The target is a tail assembly protein.

Target sequence: MEITVGKKTYGLVFGFDFLKYANKHRAIEMDGVGIGAGSMTKIEAGSAFKDPEVLLFILKCATSTEKTKPSNEELEKFIEEAIVNGTYIGFYDEVVAEIKKDAVLQQAIAGNQVIEAVTKAK

Starting binder sequence: GMSKEEAVELLESLAKQLKALIKAVVGKRFSAFKKAAYYYYMAQHFIENIESSDKEYDADKLNRLIAKVEAAIAELAEKYPEYYEALKEAR

The two are predicted to dock like this:
């Protein structure tokens, strides 16, 4: 899966590299997600609401292996354009589908499900 | 408390106002945009949950969401005059 941000095209990388970045940075704060919740659980919970801050973090994790990474400002504009163009929900669903296909990320979510069951939105 | 139909109607009214705010600030002020978009999609999610379930909705959770949405709309309208004009058109 690829995205174009500004003039550069980025391949989105999932798996261990995604997970390493997500765990290292823990940039998402969410009310109603239990203490000790991992970043993957916060990603799962926020993506249910199409939370734009959660999508921003997902894209940062997925581009974390790039030598020259997209800036926060560039990613913010990308997200805004997706909403204006009406592609936001479809794009978000595609990204979530890639996370659901990834065995490493699904194992990380499953390992935290006992802790997170009470805080899941659905 | 409100019926499911009344709760959905209220959330849809608030979502309409949030959508007008999103349109007003997209490409201009990302912090305002993301706050409006967050509550817009939270409201839509709450509506989906009400409509897809045979169970009663959590009234305390709904009331907290409404309070947060109304506070966010008021704050954004005060801070950014362009939002004020968008809200007039949505009402």

Nothing here is measured in a lab: the structures are computed, and each effect is judged from a model's assessment of the interface.

## Mutant 1

The binder's loop residue G27 grazes target E80, while K34, Y38 and H45 in helix 2 rest on target P52, D51 and F49, respectively. What does G27->Y + K34->F + Y38->I + H45->M do?

Prediction: The set is predicted to diminish binding. No reliable bound arrangement emerges, and the loss cannot be traced to one replacement.

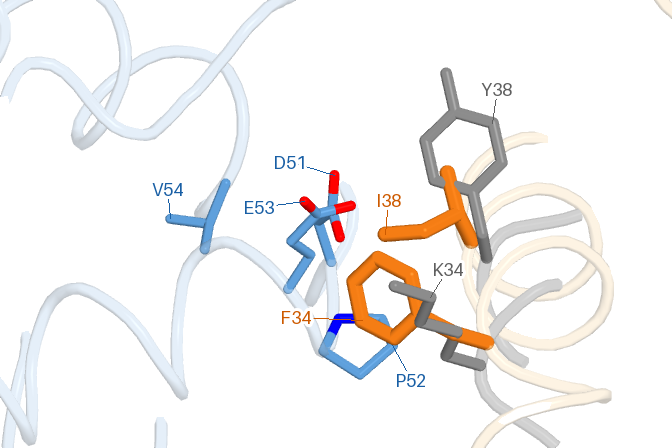
K34->F and Y38->I near target D51, P52 and E53, with old side chains gray, new ones orange and target residues blue. The close-ups each come from a single predicted structure, whose polar contacts are dashed; only those that persist from model to model count as bonds in the text.

## Mutant 2

Binder V26 lies against target E80 and V84, R29 has no steady partner, A37 brushes P52 and I83, and Y41 meets K50, I83, Y88 and I89. How does V26->Y + R29->K + A37->I + Y41->F fare?

Prediction: Weaker binding is expected, with the binder's placement uncertain. Added bulk at 26 or 37, or the missing hydroxyl at 41, could be responsible.

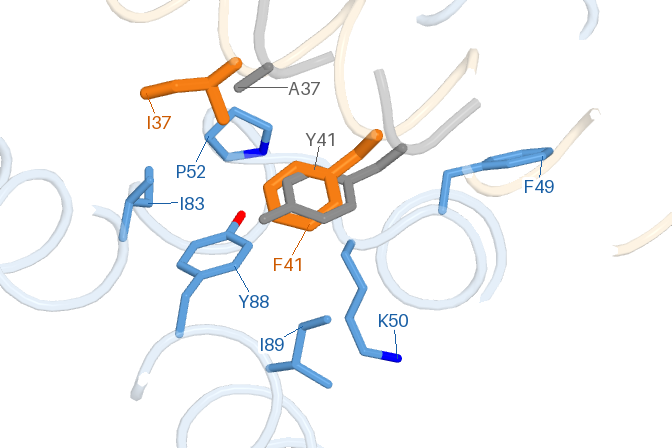
Y41->F and A37->I beside target P52, I83, Y88 and I89.

## Mutant 3

F30, in the binder's helix 2, leans on target E76 and E80. What follows from F30->Y?

Prediction: This replacement alone is predicted to diminish binding and leaves no dependable model of the complex. The only addition is a hydroxyl, which may fit poorly at the ring's tip.

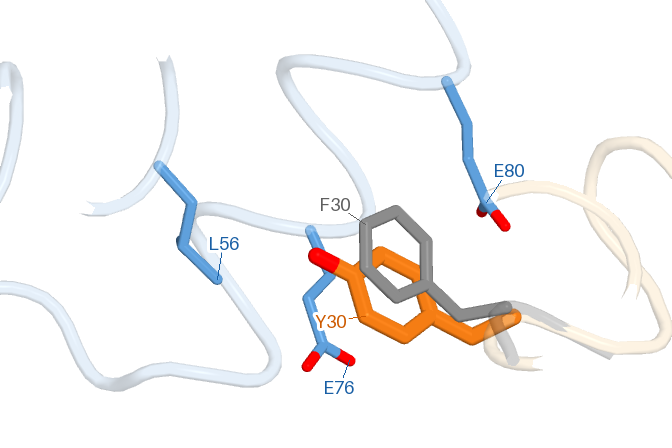
F30->Y with target L56, E76 and E80.

## Mutant 4

M42, also in the binder's helix 2, sits against target F49. What is the effect of M42->K?

Prediction: It is predicted to boost binding greatly, and this mutant becomes the parent sequence. K42 still touches F49, so the contacts do not explain the gain. Lysine may suit a partly exposed site, laying its carbon chain on the ring while its charge reaches water.

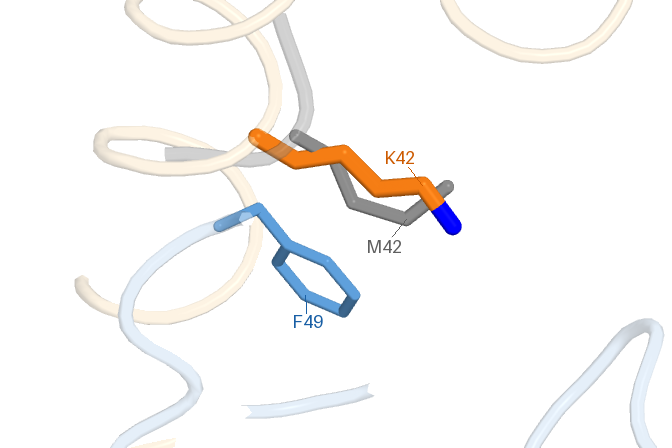
M42->K next to target F49.

## Mutant 5

The binder's K42 now rests on target F49. How does K42->R compare?

Prediction: The swap is predicted to diminish binding, so K42 stays. R42 still meets F49, but the binder's Y38 loses its contact with that ring. Positive charge is apparently not enough, and arginine's broader tip may disturb the local packing.

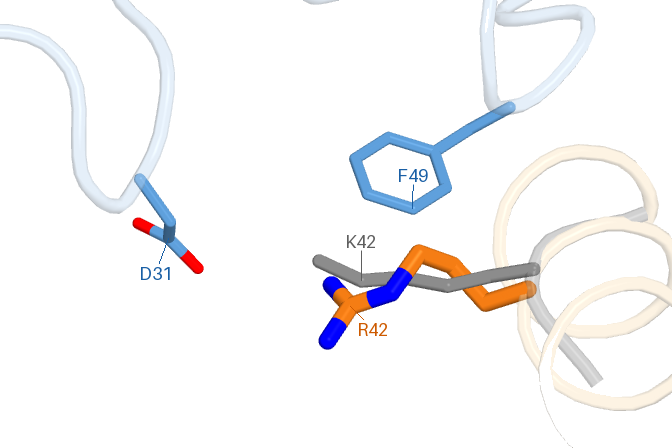
K42->R with target D31 and F49.

## Mutant 6

Binder V26 contacts target E80 and V84, and F30 contacts E76 and E80. Binder A32 and L87 have no steady partners. What comes of V26->K + F30->W + A32->D + L87->V?

Prediction: Together they are predicted to boost binding, and all enter the parent sequence. K26 keeps valine's contacts and adds a salt bridge to target E81. W30 spreads over target P52, L56, E76, I79 and E80 and hydrogen-bonds to E53, while D32 and V87 make no lasting contact. Charge pairing and the larger ring are plausible causes, though neither is tested alone.

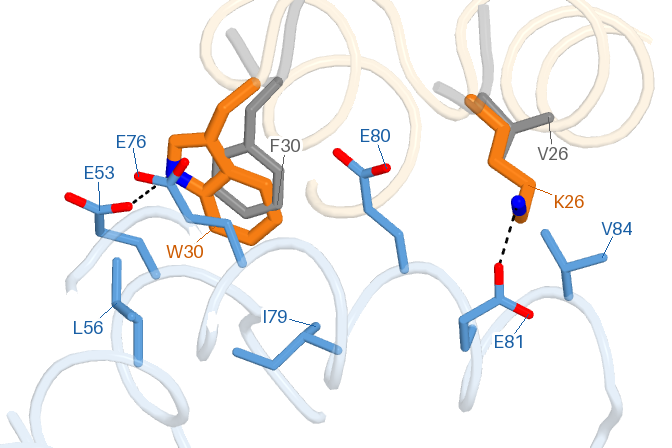
F30->W and V26->K among target E53, L56, I79, E80 and E81.

## Mutant 7

In this parent, G27 hydrogen-bonds to target E80 through its backbone, W30 covers the patch around L56 and I79, A37 grazes P52 and I83, and H45 meets F49. What does G27->R + W30->S + A37->R + H45->V do?

Prediction: It is predicted to diminish binding sharply, and the model cannot place the binder with confidence. Serine would leave most of tryptophan's patch uncovered, and arginine may crowd position 37.

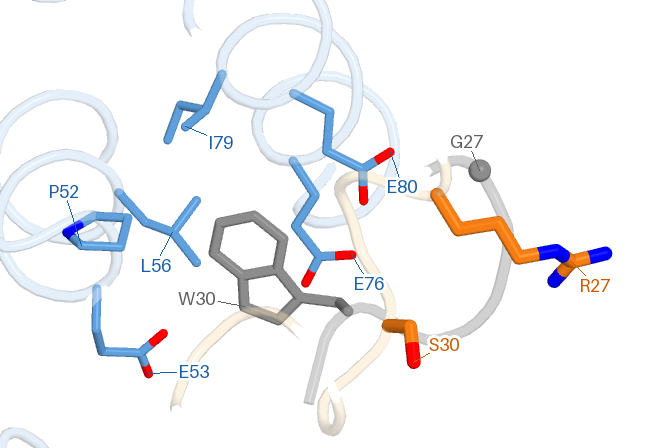
W30->S and G27->R near target P52, L56, I79 and E80.

## Mutant 8

Binder I22 brushes target I83 and V84, K26 pairs with E81, F33 lies on E80 and I83, and K42 now only skims F49. How does I22->L + K26->H + F33->W + K42->R fare?

Prediction: Expect much weaker binding, with no trustworthy docked structure. Histidine, shorter and mostly neutral, would probably give up the salt bridge, and K42->R was already unfavorable alone in an earlier parent.

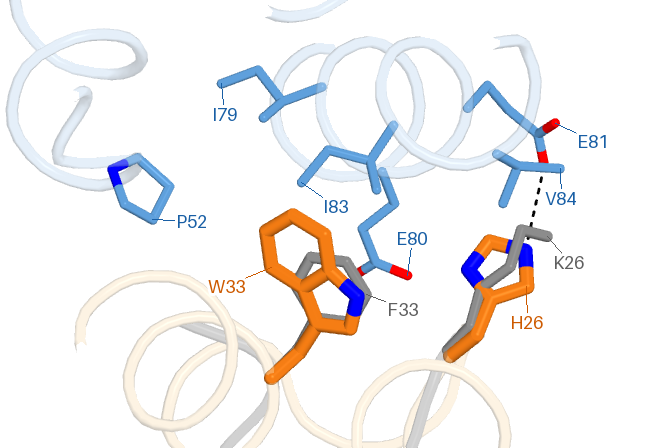
K26->H and F33->W beside target E80, E81, I83 and V84.

## Mutant 9

Y57 lies in a binder loop and has no steady contact with the target. What happens with Y57->P?

Prediction: Modelled binding is essentially unchanged, and the parent keeps Y57. P57 makes no steady contact either, which probably explains the tolerance. A salt bridge appears between binder K42 and target D31, without a net benefit.

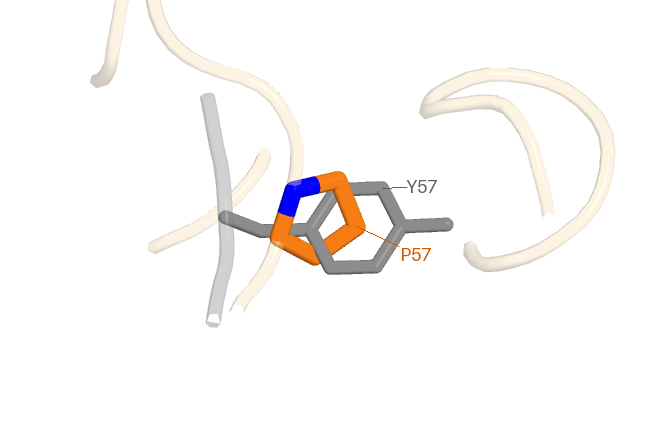
Y57->P, with no target residue close enough to draw.

## Mutant 10

Binder K26 and K34 form salt bridges with target E81 and E53, respectively. A37 lightly touches target P52 and I83, and Y41 meets K50, I83, Y88 and I89. What results from K26->R + K34->R + A37->P + Y41->F?

Prediction: The combination is predicted to diminish binding greatly, leaving the complex ill-defined. Both charges survive, but proline lacks the backbone NH that a helix needs and may distort helix 2. The other replacements could contribute too.

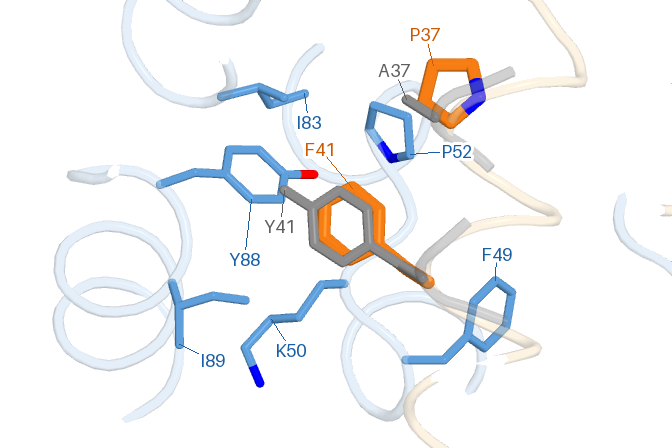
Y41->F and A37->P with target K50, P52, I83 and Y88.

## Mutant 11

Along the binder's helix 2, W30 covers target L56 and I79, Y38 touches D51, Y41 reaches Y88 and I89, and K42 skims F49. What is the effect of W30->Y + Y38->K + Y41->M + K42->L?

Prediction: Computed binding falls steeply, and no convincing complex forms. Shrinking or removing several rings probably costs packing. Tyrosine at 30 also fared poorly by itself, against phenylalanine.

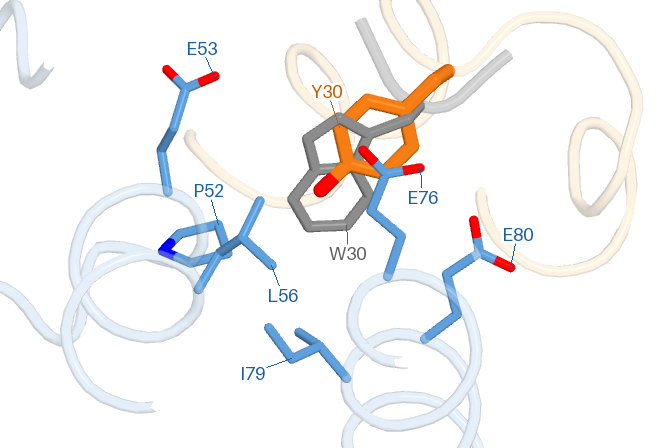
W30->Y near target P52, E53, L56 and I79.

## Mutant 12

Binder W30 and K34 both engage target E53, while Y38 rests on D51 and H45 on F49. What does W30->L + K34->A + Y38->L + H45->N do?

Prediction: These replacements are predicted to diminish binding severely, with no settled position for the binder. Leucine cannot supply tryptophan's hydrogen bond, nor alanine lysine's salt bridge, so E53 likely loses both partners.

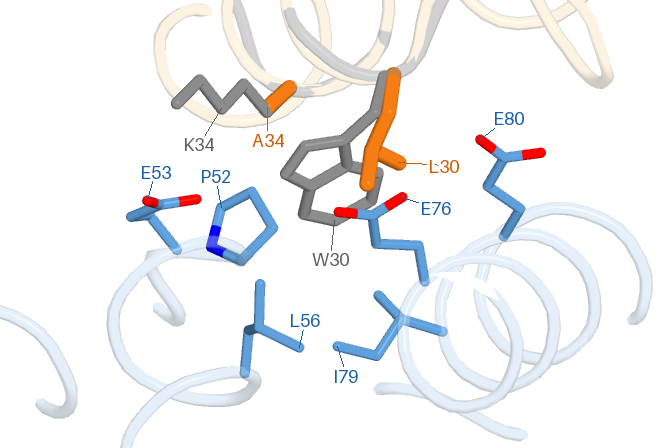
W30->L and K34->A beside target P52, E53 and L56.

## Mutant 13

The backbone of binder G27 hydrogen-bonds to target E80. What follows from G27->R alone?

Prediction: It is predicted to diminish binding. R27 keeps the hydrogen bond and gains a salt bridge to target E81, so the contacts do not account for the loss. The loop may need a backbone shape that glycine adopts more easily.

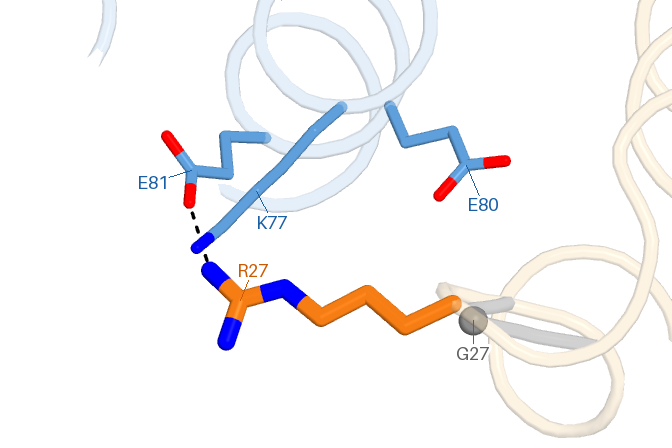
G27->R with target K77, E80 and E81.

## Mutant 14

Binder F33 lies on target E80 and I83, K34 pairs with E53, Y38 touches D51, and Y41 meets K50, I83, Y88 and I89. How does F33->H + K34->H + Y38->L + Y41->V compare with the parent?

Prediction: Far weaker binding is predicted, and the docking becomes uncertain. Valine is probably too short to span tyrosine's patch, and histidine is a poor substitute for a charged lysine.

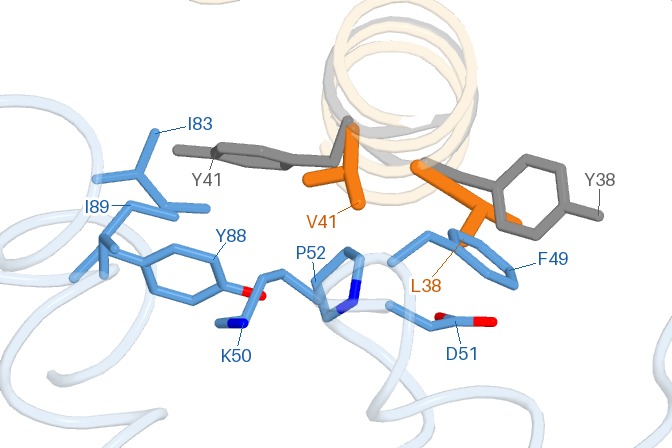
Y41->V and Y38->L near target D51, I83, Y88 and I89.

## Mutant 15

The same binder positions, facing target I83, E53, D51 and Y88 among others, take different side chains. What comes of F33->L + K34->Q + Y38->H + Y41->D?

Prediction: This set is also predicted to diminish binding greatly and yields no reliable complex. Aspartate would bring a charge to a largely hydrophobic patch, while glutamine cannot form the salt bridge to E53.

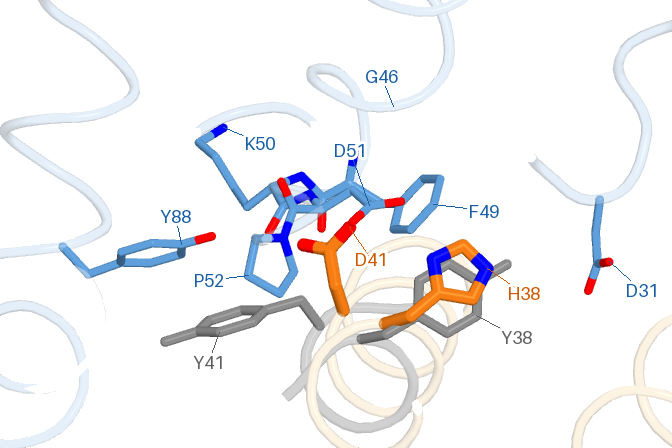
Y41->D and Y38->H with target K50, D51, P52 and Y88.

## Mutant 16

I22, in the binder's helix 1, grazes target I83 and V84. F33 rests on target E80 and I83, K34 pairs with E53, and K68 in helix 3 has no steady partner. What does I22->A + F33->H + K34->Y + K68->Y do?

Prediction: A large drop in binding is expected, with the binder's location unresolved. Less hydrophobic cover for I83 and the loss of lysine's charge at 34 are both possible causes.

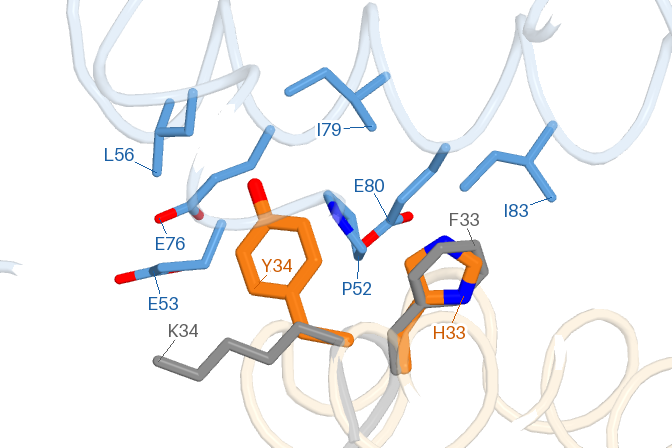
K34->Y and F33->H beside target E53, E80 and I83.

## Mutant 17

Binder I22 and F33 adjoin target I83, K34 pairs with E53, and K42 brushes F49. What results from I22->V + F33->Y + K34->L + K42->R?

Prediction: The mutant is predicted to diminish binding drastically and gives no credible bound structure. Even with a ring kept at 33, it removes the charge facing E53 and repeats the unfavorable arginine at 42, either of which may matter.

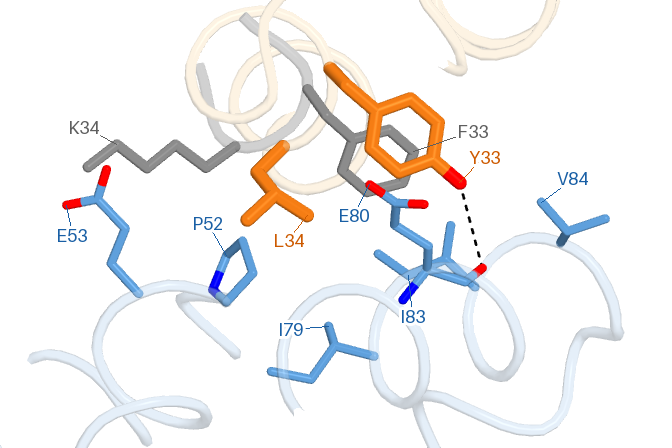
K34->L and F33->Y near target E53, E80 and I83.

## Mutant 18

H45, in the binder's helix 2, sits on target F49, while binder K19, K68 and V69 have no steady partners. How does K19->M + H45->Y + K68->N + V69->S fare?

Prediction: The set is predicted to boost binding and becomes the parent sequence. Y45 keeps the contact with F49 and extends to target A48, whereas M19, N68 and S69 make no lasting contact. The larger ring is the likeliest contributor, though it is not tested alone.

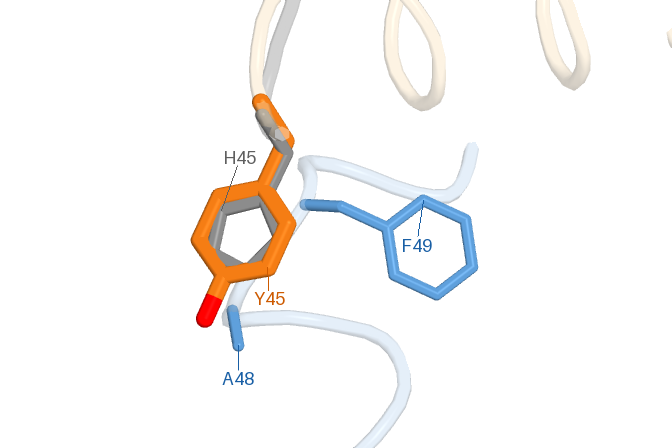
H45->Y against target A48 and F49.

## What the target asks of a binder

The best design combines mutants 4, 6 and 18. It has a confidently modelled interface and is predicted to bind far better than the starting binder.

Final binder sequence: GMSKEEAVELLESLAKQLMALIKAVKGKRWSDFKKAAYYYYKAQYFIENIESSDKEYDADKLNRLIANSEAAIAELAEKYPEYYEAVKEAR

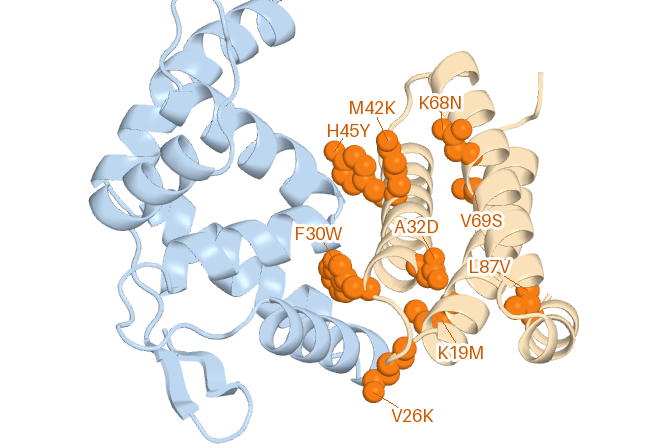
The final complex, with the target pale blue, the binder pale orange and side chains that differ from the start as orange spheres.

The predictions favor a row of aromatic side chains along the binder's helix 2. W30 covers the target patch around P52, L56 and I79 and hydrogen-bonds to E53, and F33 lies on E80 and I83. Y38 meets target F49 and D51, Y41 spans K50, I83, Y88 and I89, and Y45 covers A48 and F49.

They also favor lysines around these rings: binder K26 paired with target E81, K34 paired with E53, and K42 beside F49, the largest gain from a single replacement. Small residues remain at binder positions 27, where glycine's backbone bonds to target E80, and 37, where alanine fits against P52.

The clearest things to avoid are tyrosine at 30 and arginine at 27 or 42, each predicted to diminish binding on its own. The predictions also disfavor shrinking the rings, removing the charge at 34, or putting bulk or proline at 37, although that evidence comes only from combined replacements.